The target was the CBS domain-containing protein from Pectinatus.

Target sequence: MKISFFLIPKDDIVYLDSNATLRQAMEKMKYHSYTAVPLINKDGSYAGTLTEGDILWALNDKINFAAKDTEHINLKTIHKKFHNKVVHIDAEMEDLLTLSMNQNFIPVVDDRNIFIGIIRRREIIEYFAKKYYSQQHIHHYDKNNISLSLAK

Starting binder: DDDDDFDEDDDYRELRWDGLEFILDKLADDDYAELARIALRLLIRFHRNRDEESFRELRDFIREARR

Co-folded model of the target and the binder:
Amino acid sequence: MKISFFLIPKDDIVYLDSNATLRQAMEKMKYHSYTAVPLINKDGSYAGTLTEGDILWALNDKINFAAKDTEHINLKTIHKKFHNKVVHIDAEMEDLLTLSMNQNFIPVVDDRNIFIGIIRRREIIEYFAKKYYSQQHIHHYDKNNISLSLAK
Amino acid sequence: DDDDDFDEDDDYRELRWDGLEFILDKLADDDYAELARIALRLLIRFHRNRDEESFRELRDFIREARR
């Protein structure tokens, strides 16, 4: 199954400019209740992922120096523990299962390495869950569905 | 290591953001930098332990420091 059917496009997700400040990042992540966001360069390329843990350790590094100019900390200067592995738009959902074990989202890029969106772990899990049930020829289970299992 | 949708308590997430915001705000002012240092130690403890004691300790410190 092509991943393009599950893509959440760039325009529908929260991301940050890779040159944003730490305060801008915290405010945006707090407002949207996100624990991780993609960073995007001005040329549209994927620049990495910022997590709450990265922010915590950046503040820890700064607190042992005089508290100067902390509102101007640039995200480029922050150590980022995780670099989410990207996939090309021509990838298939079957290629993403292993990545989804280690990444809560997978950045998607085109032929020019331009960030075009993400696929969430949730969509990958739901795809394989539905595929598994279909292969077992079991009707959907839900609390209100009267669909009958005719499996012998 | 901090995943978004899996098993995370909303109250724990909210306090974590309150702690981070408090620290950044207090670091901007030399007169309050010690409050930021204390809050950071409590936030790191809470991040490691993720238990009720560390939650209350951080929460109560921030509330008292804002009074």

Every structure and effect on binding described here was predicted by computer, and none was measured.

The first mutant combined Asp1→Met, at the binder's N-terminus, with Glu21→Phe in helix 1. Neither acid had definable contacts, since the starting binder could not be placed reliably on the target. The pair was flagged as probably far tighter in predicted binding and became the current lead. Met1 formed a backbone-to-backbone hydrogen bond with target Ala36, and Phe21 lay against target Met26, Glu27 and Lys30. A ring plausibly suited the methionine and its neighbours' carbon stems better than an acid did, though neither mutation was tested alone.

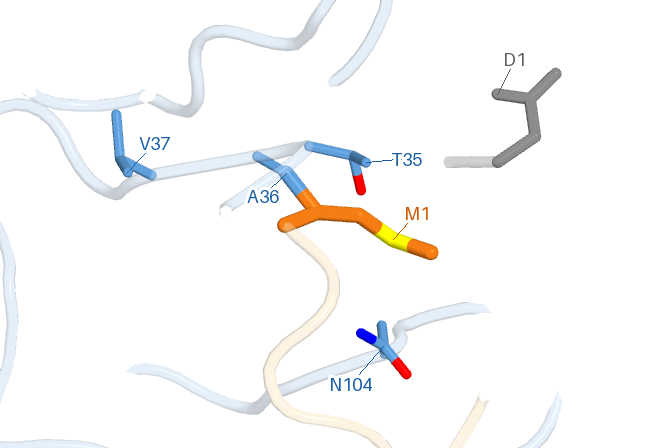
Asp1→Met near target Ala36 and Asn104, with the old binder overlaid on the new pose (old side chain gray, new orange, target residues blue). Each close-up shows one of several predicted models, with close polar atoms joined by dashes; the text follows the consensus of the predictions, so the two can differ.

Next came Leu20→Met in helix 1 and Ala28→Gly in the following loop. Leu20 had rested on target Ile55, Leu56 and Leu59, while Ala28 grazed target Lys68 and Thr70. The mutations appeared to improve predicted binding, and both were kept. Met20 retained target Ile55 and Leu59, Gly28 also brushed target Ala67, and binder Asp25 no longer sat near the like-charged target Glu71. Added flexibility may have helped the helix settle, but the contacts gave no clear explanation.

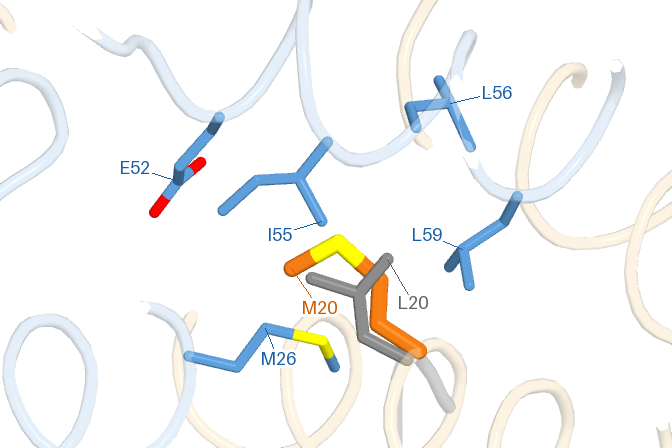
Leu20→Met beside target Ile55, Leu56 and Leu59.

Asp4→Gln was paired with Arg16→Tyr. Asp4, in the N-terminal loop, had skimmed target Asn104, and Arg16, in helix 1, had formed a salt bridge with target Glu52. The model suggested that this left affinity far lower than the current lead's. Gln4 found no lasting partner. Tyr16 leaned on target Glu52 and hydrogen-bonded to its backbone, but the salt bridge was gone, as was binder Trp17's hydrogen bond to that glutamate. A neutral ring apparently could not replace the positive charge.

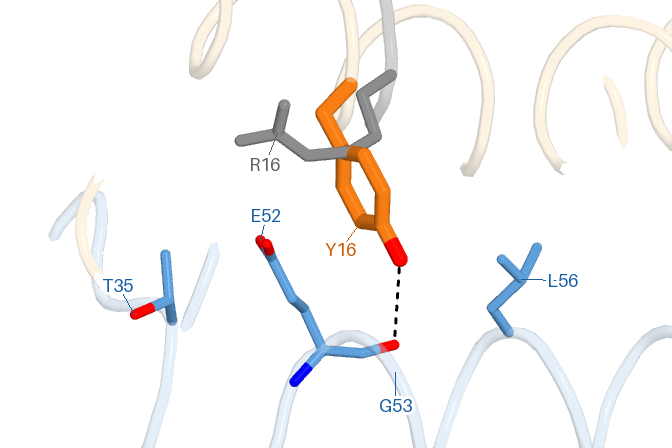
Arg16→Tyr near target Glu52, Gly53 and Leu56.

Arg16→Gln and Phe21→Tyr altered both the partner of target Glu52 and the ring covering target Met26, Glu27 and Lys30. With them, the binder was predicted to grip far worse. Tyr21 kept the ring's contacts and hydrogen-bonded to the backbone of target Glu27, and binder Glu14 gained a salt bridge with target Lys30. Gln16, however, held nothing consistently, so losing the arginine probably outweighed those gains.

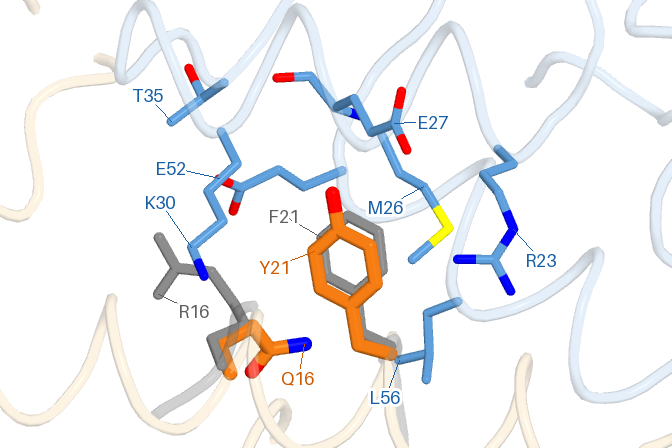
Phe21→Tyr and Arg16→Gln with target Met26, Glu27, Lys30 and Glu52.

Leu27→Met changed the end of helix 1, where leucine had met target Lys62, Ile63 and Thr70. The prediction flagged it as probably tighter, making it the current lead. Met27 kept the same partners, while binder Leu40 gained contact with target Leu59 and binder Asp25 returned to the vicinity of target Glu71. The unbranched chain may have let both helices seat well enough to offset that repulsion.

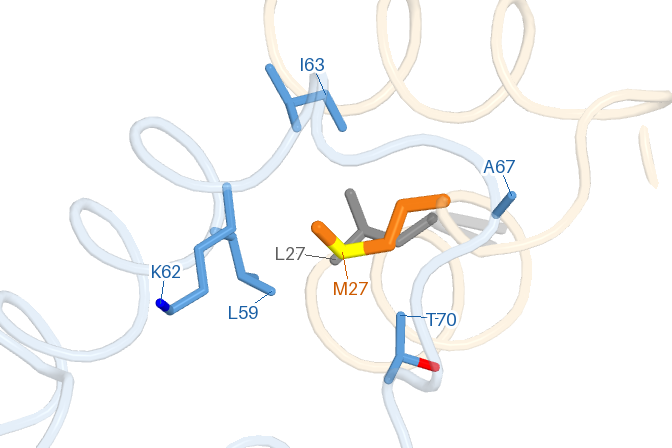
Leu27→Met among target Lys62, Ile63 and Thr70.

Another mutant carried Asp2→Glu and Leu24→Asp. Loop residue Asp2 had only brushed target Tyr34, while Leu24, in helix 1, had nestled against target Arg23, Met26 and Leu59. The pair appeared to impair modelled binding severely. No reliable bound arrangement emerged. The likelier cause was Asp24, which would have put a charge into a largely nonpolar contact, where shedding water is costly.

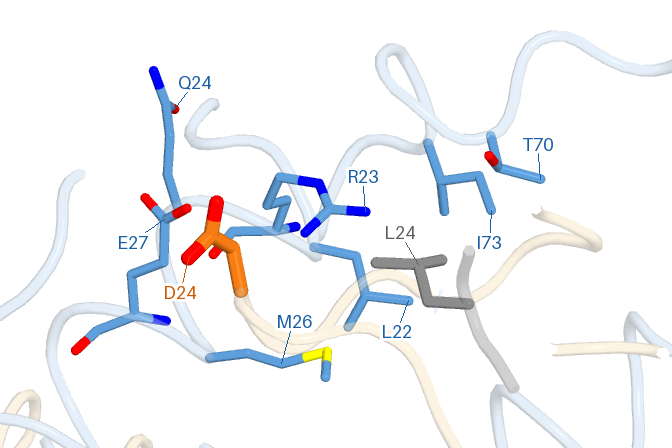
Leu24→Asp, overlaid on the earlier pose, near target Arg23, Met26 and Thr70.

Asp2→Asn and Met27→Phe replaced the residue grazing target Tyr34 and the one lying against target Lys62, Ile63 and Thr70. The model suggested lower affinity than before. Asn2 made no persistent contact. Phe27 kept methionine's partners and added target Ala67, and binder Asp30 formed a salt bridge with target Lys68, but binder Leu40 lost target Leu59. The rigid ring may have propped helix 2 away, although Asn2 could have contributed.

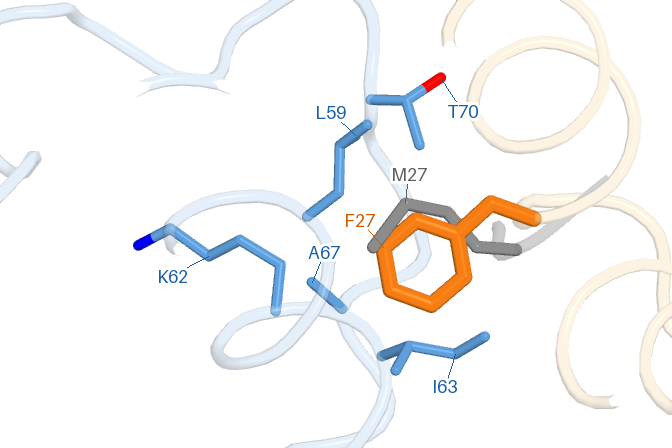
Met27→Phe among target Lys62, Ile63, Ala67 and Thr70.

Asp2→Ser and Asp4→Glu both fell in the N-terminal loop, where the current lead's Asp2 lightly touched target Tyr34 and Asp4 had no regular partner. With these, the binder was expected to grip about the same, and neither was kept. Ser2 hydrogen-bonded to target Thr35, and Glu4 reached target Phe82. Such contacts from a presumably mobile tail may only have repaid the cost of ordering it.

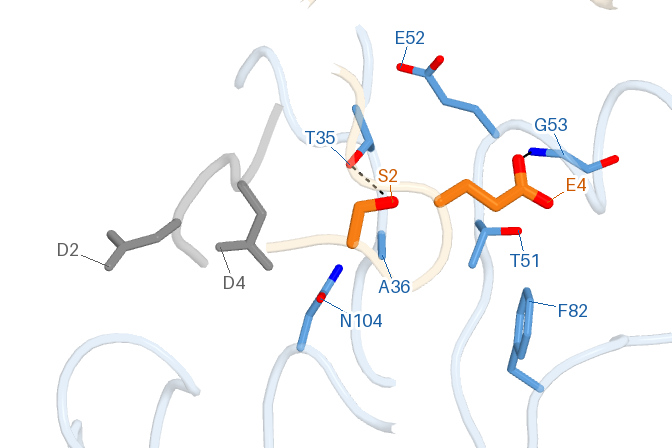
Asp2→Ser and Asp4→Glu near target Thr35 and Phe82, with the old binder overlaid on the new pose.

Met27→Asp was tested alone, at the site facing target Lys62, Ile63 and Thr70. It was flagged as probably far looser than the current lead in predicted binding. The binder could no longer be placed with confidence. Despite the nearby lysine, this site seemed to call for nonpolar surface, which a short acid could not supply.

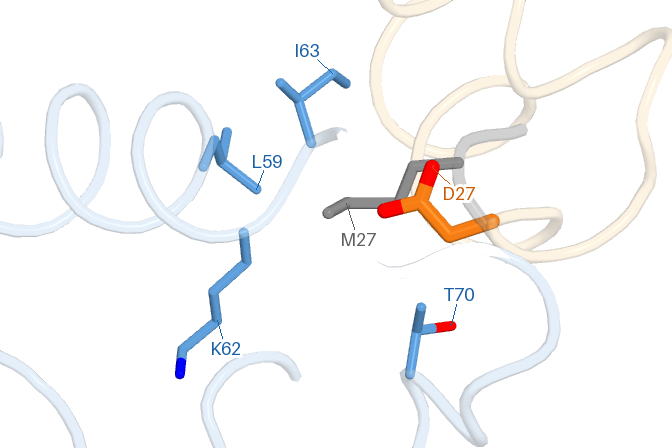
Met27→Asp, overlaid on the earlier pose, beside target Lys62, Ile63 and Thr70.

In helix 2, Arg37→Lys and Leu43→Met changed residues that had touched target Ile63 and Leu56, respectively. They appeared to have no effect on computed binding, so the current lead stood. Each new side chain kept its predecessor's partner, presumably because both swaps preserved charge and approximate size.

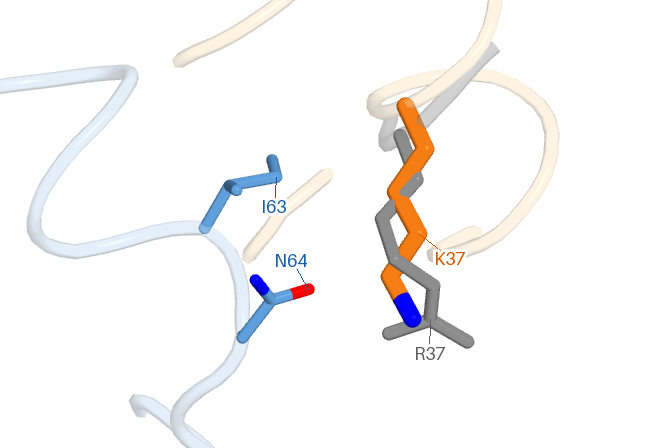
Arg37→Lys next to target Ile63 and Asn64.

Asp2→Glu was then combined with Phe21→Leu. Asp2 had skimmed target Tyr34, and Phe21 had spanned target Met26, Glu27 and Lys30. The model put affinity lower than before. Glu2 settled against target Tyr34, but Leu21 reached only target Met26. This suggested that hydrophobicity alone was insufficient at binder position 21 and that the ring's breadth mattered.

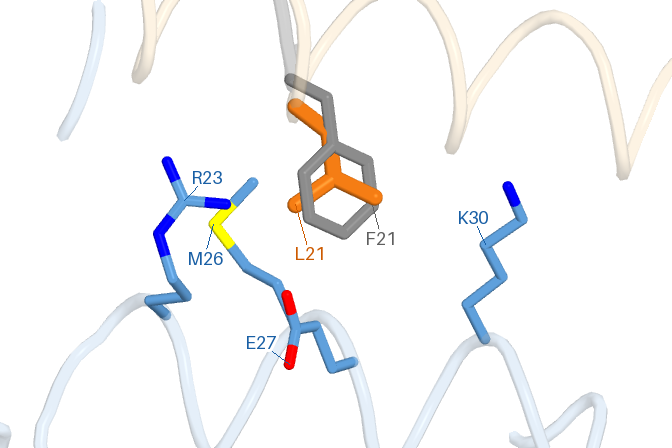
Phe21→Leu facing target Met26, Glu27 and Lys30.

Met1→Leu came with Asp4→Ser. In the current lead, Met1 lay against target Tyr34, Phe105 and Ile118, while Asp4 had no stable contact. With both mutations, the binder's predicted grip was about the same, and they were not carried forward. Neither new residue engaged the target steadily, implying that the Met1 side chain contributed less than its contacts suggested.

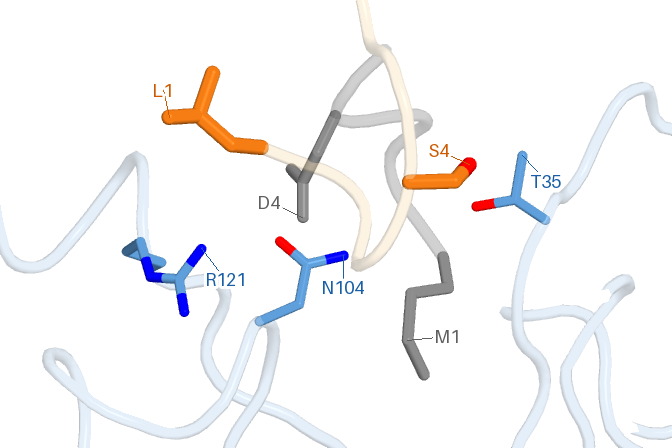
Met1→Leu and Asp4→Ser near target Thr35, Asn104 and Arg121, with the old binder overlaid on the new pose.

Glu14→Lys and Leu43→Tyr put one mutation in each helix. Glu14 had lacked a consistent partner, and Leu43 had rested on target Leu56. The prediction flagged this mutant as probably far looser than the current lead. Lys14 remained unengaged. Tyr43 kept target Leu56 and hydrogen-bonded to target Glu52, against which binder Arg16 now also pressed. Meanwhile, binder Trp17 lost its hydrogen bond and packing with that glutamate, along with its contact with target Ile55. The tyrosine seemed to have displaced a more valuable interaction.

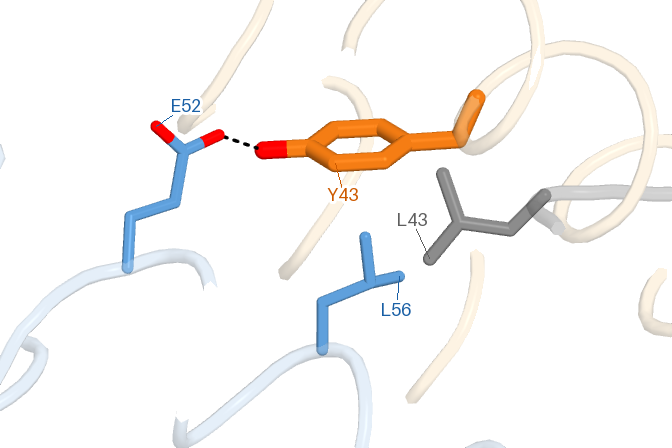
Leu43→Tyr beside target Glu52 and Leu56.

Arg16→Asn changed only the residue salt-bridged to target Glu52. It appeared to impair predicted binding greatly, and no dependable complex was obtained. Short and neutral, asparagine offered neither arginine's reach nor its charge. This single mutation supported the inference that the two earlier mutants lacking Arg16 had suffered from losing the bridge.

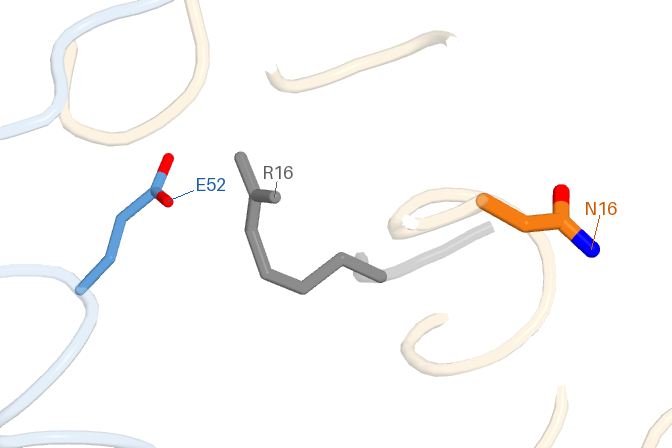
Arg16→Asn, overlaid on the earlier pose, opposite target Glu52.

Leu40→Ile altered a helix 2 residue in contact with target Leu59, Asn60 and Ile63. The model suggested that affinity stayed where it was, and leucine was retained. Ile40 kept target Asn60 and Ile63 but lost Leu59. Similar nonpolar bulk apparently sufficed, so that one contact was unlikely by itself to explain the results at binder position 27.

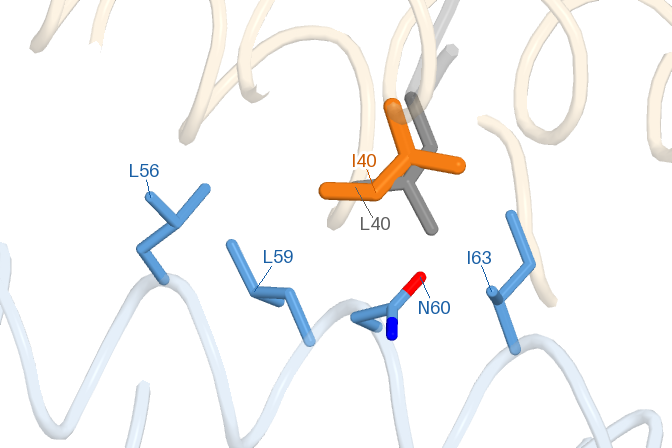
Leu40→Ile near target Leu59, Asn60 and Ile63.

Asp25→Trp in helix 1 was joined by Ile44→Ala in helix 2. Asp25 had formed a salt bridge with target Arg23 while lying near target Glu71, and Ile44 had covered target Leu56, Trp57 and Asn60. With this pair, the binder was predicted to grip far worse. Neither replacement kept a steady contact. Losing both the bridge and the packing probably outweighed any relief of repulsion, though their shares could not be separated.

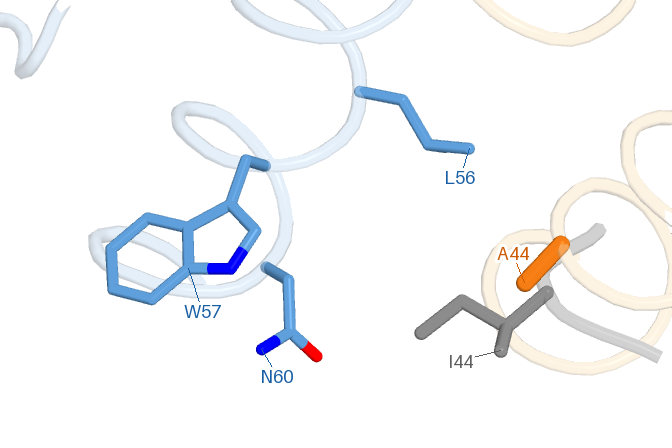
Ile44→Ala facing target Leu56, Trp57 and Asn60.

The best design overall carried Asp1→Met, Leu20→Met, Glu21→Phe, Leu27→Met and Ala28→Gly. It had a confidently modelled interface and was predicted to bind far better than the start.

Final binder: MDDDDFDEDDDYRELRWDGMFFILDKMGDDDYAELARIALRLLIRFHRNRDEESFRELRDFIREARR

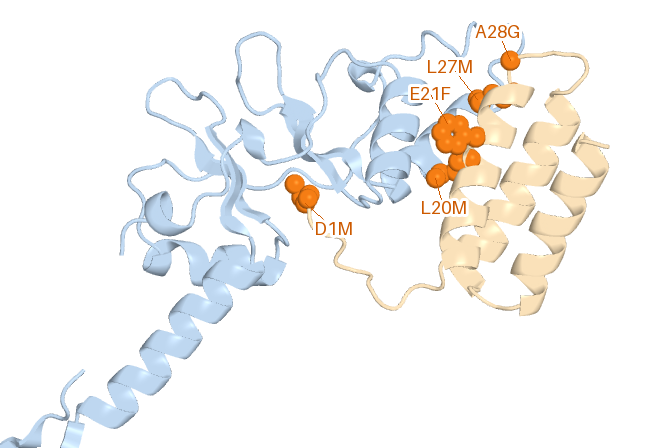
The final complex, with the target pale blue, the binder pale orange and side chains that differ from the start as orange spheres.

The predictions favored a binder that laid two helices across the nonpolar surface around target Met26, Ile55, Leu56, Leu59 and Ile63, and engaged target Glu52 through both binder Arg16 and Trp17. On helix 1, they favored a broad ring at 21, nonpolar residues at 20 and 24, and flexible methionine at 27. On helix 2, they tolerated leucine or isoleucine at 40 and leucine or methionine at 43. Binder Ile44 and Asp25, the partner of target Arg23, seemed worth keeping, although they were only changed together.

The predictions argued against removing binder Arg16, placing acids at 24 or 27, shrinking 21, or introducing rings at 27 or 43, though several of these warnings rested on paired mutations. Extra contacts from the N-terminal tail earned little, and new polar bonds did not compensate for disturbing the arginine and tryptophan at target Glu52.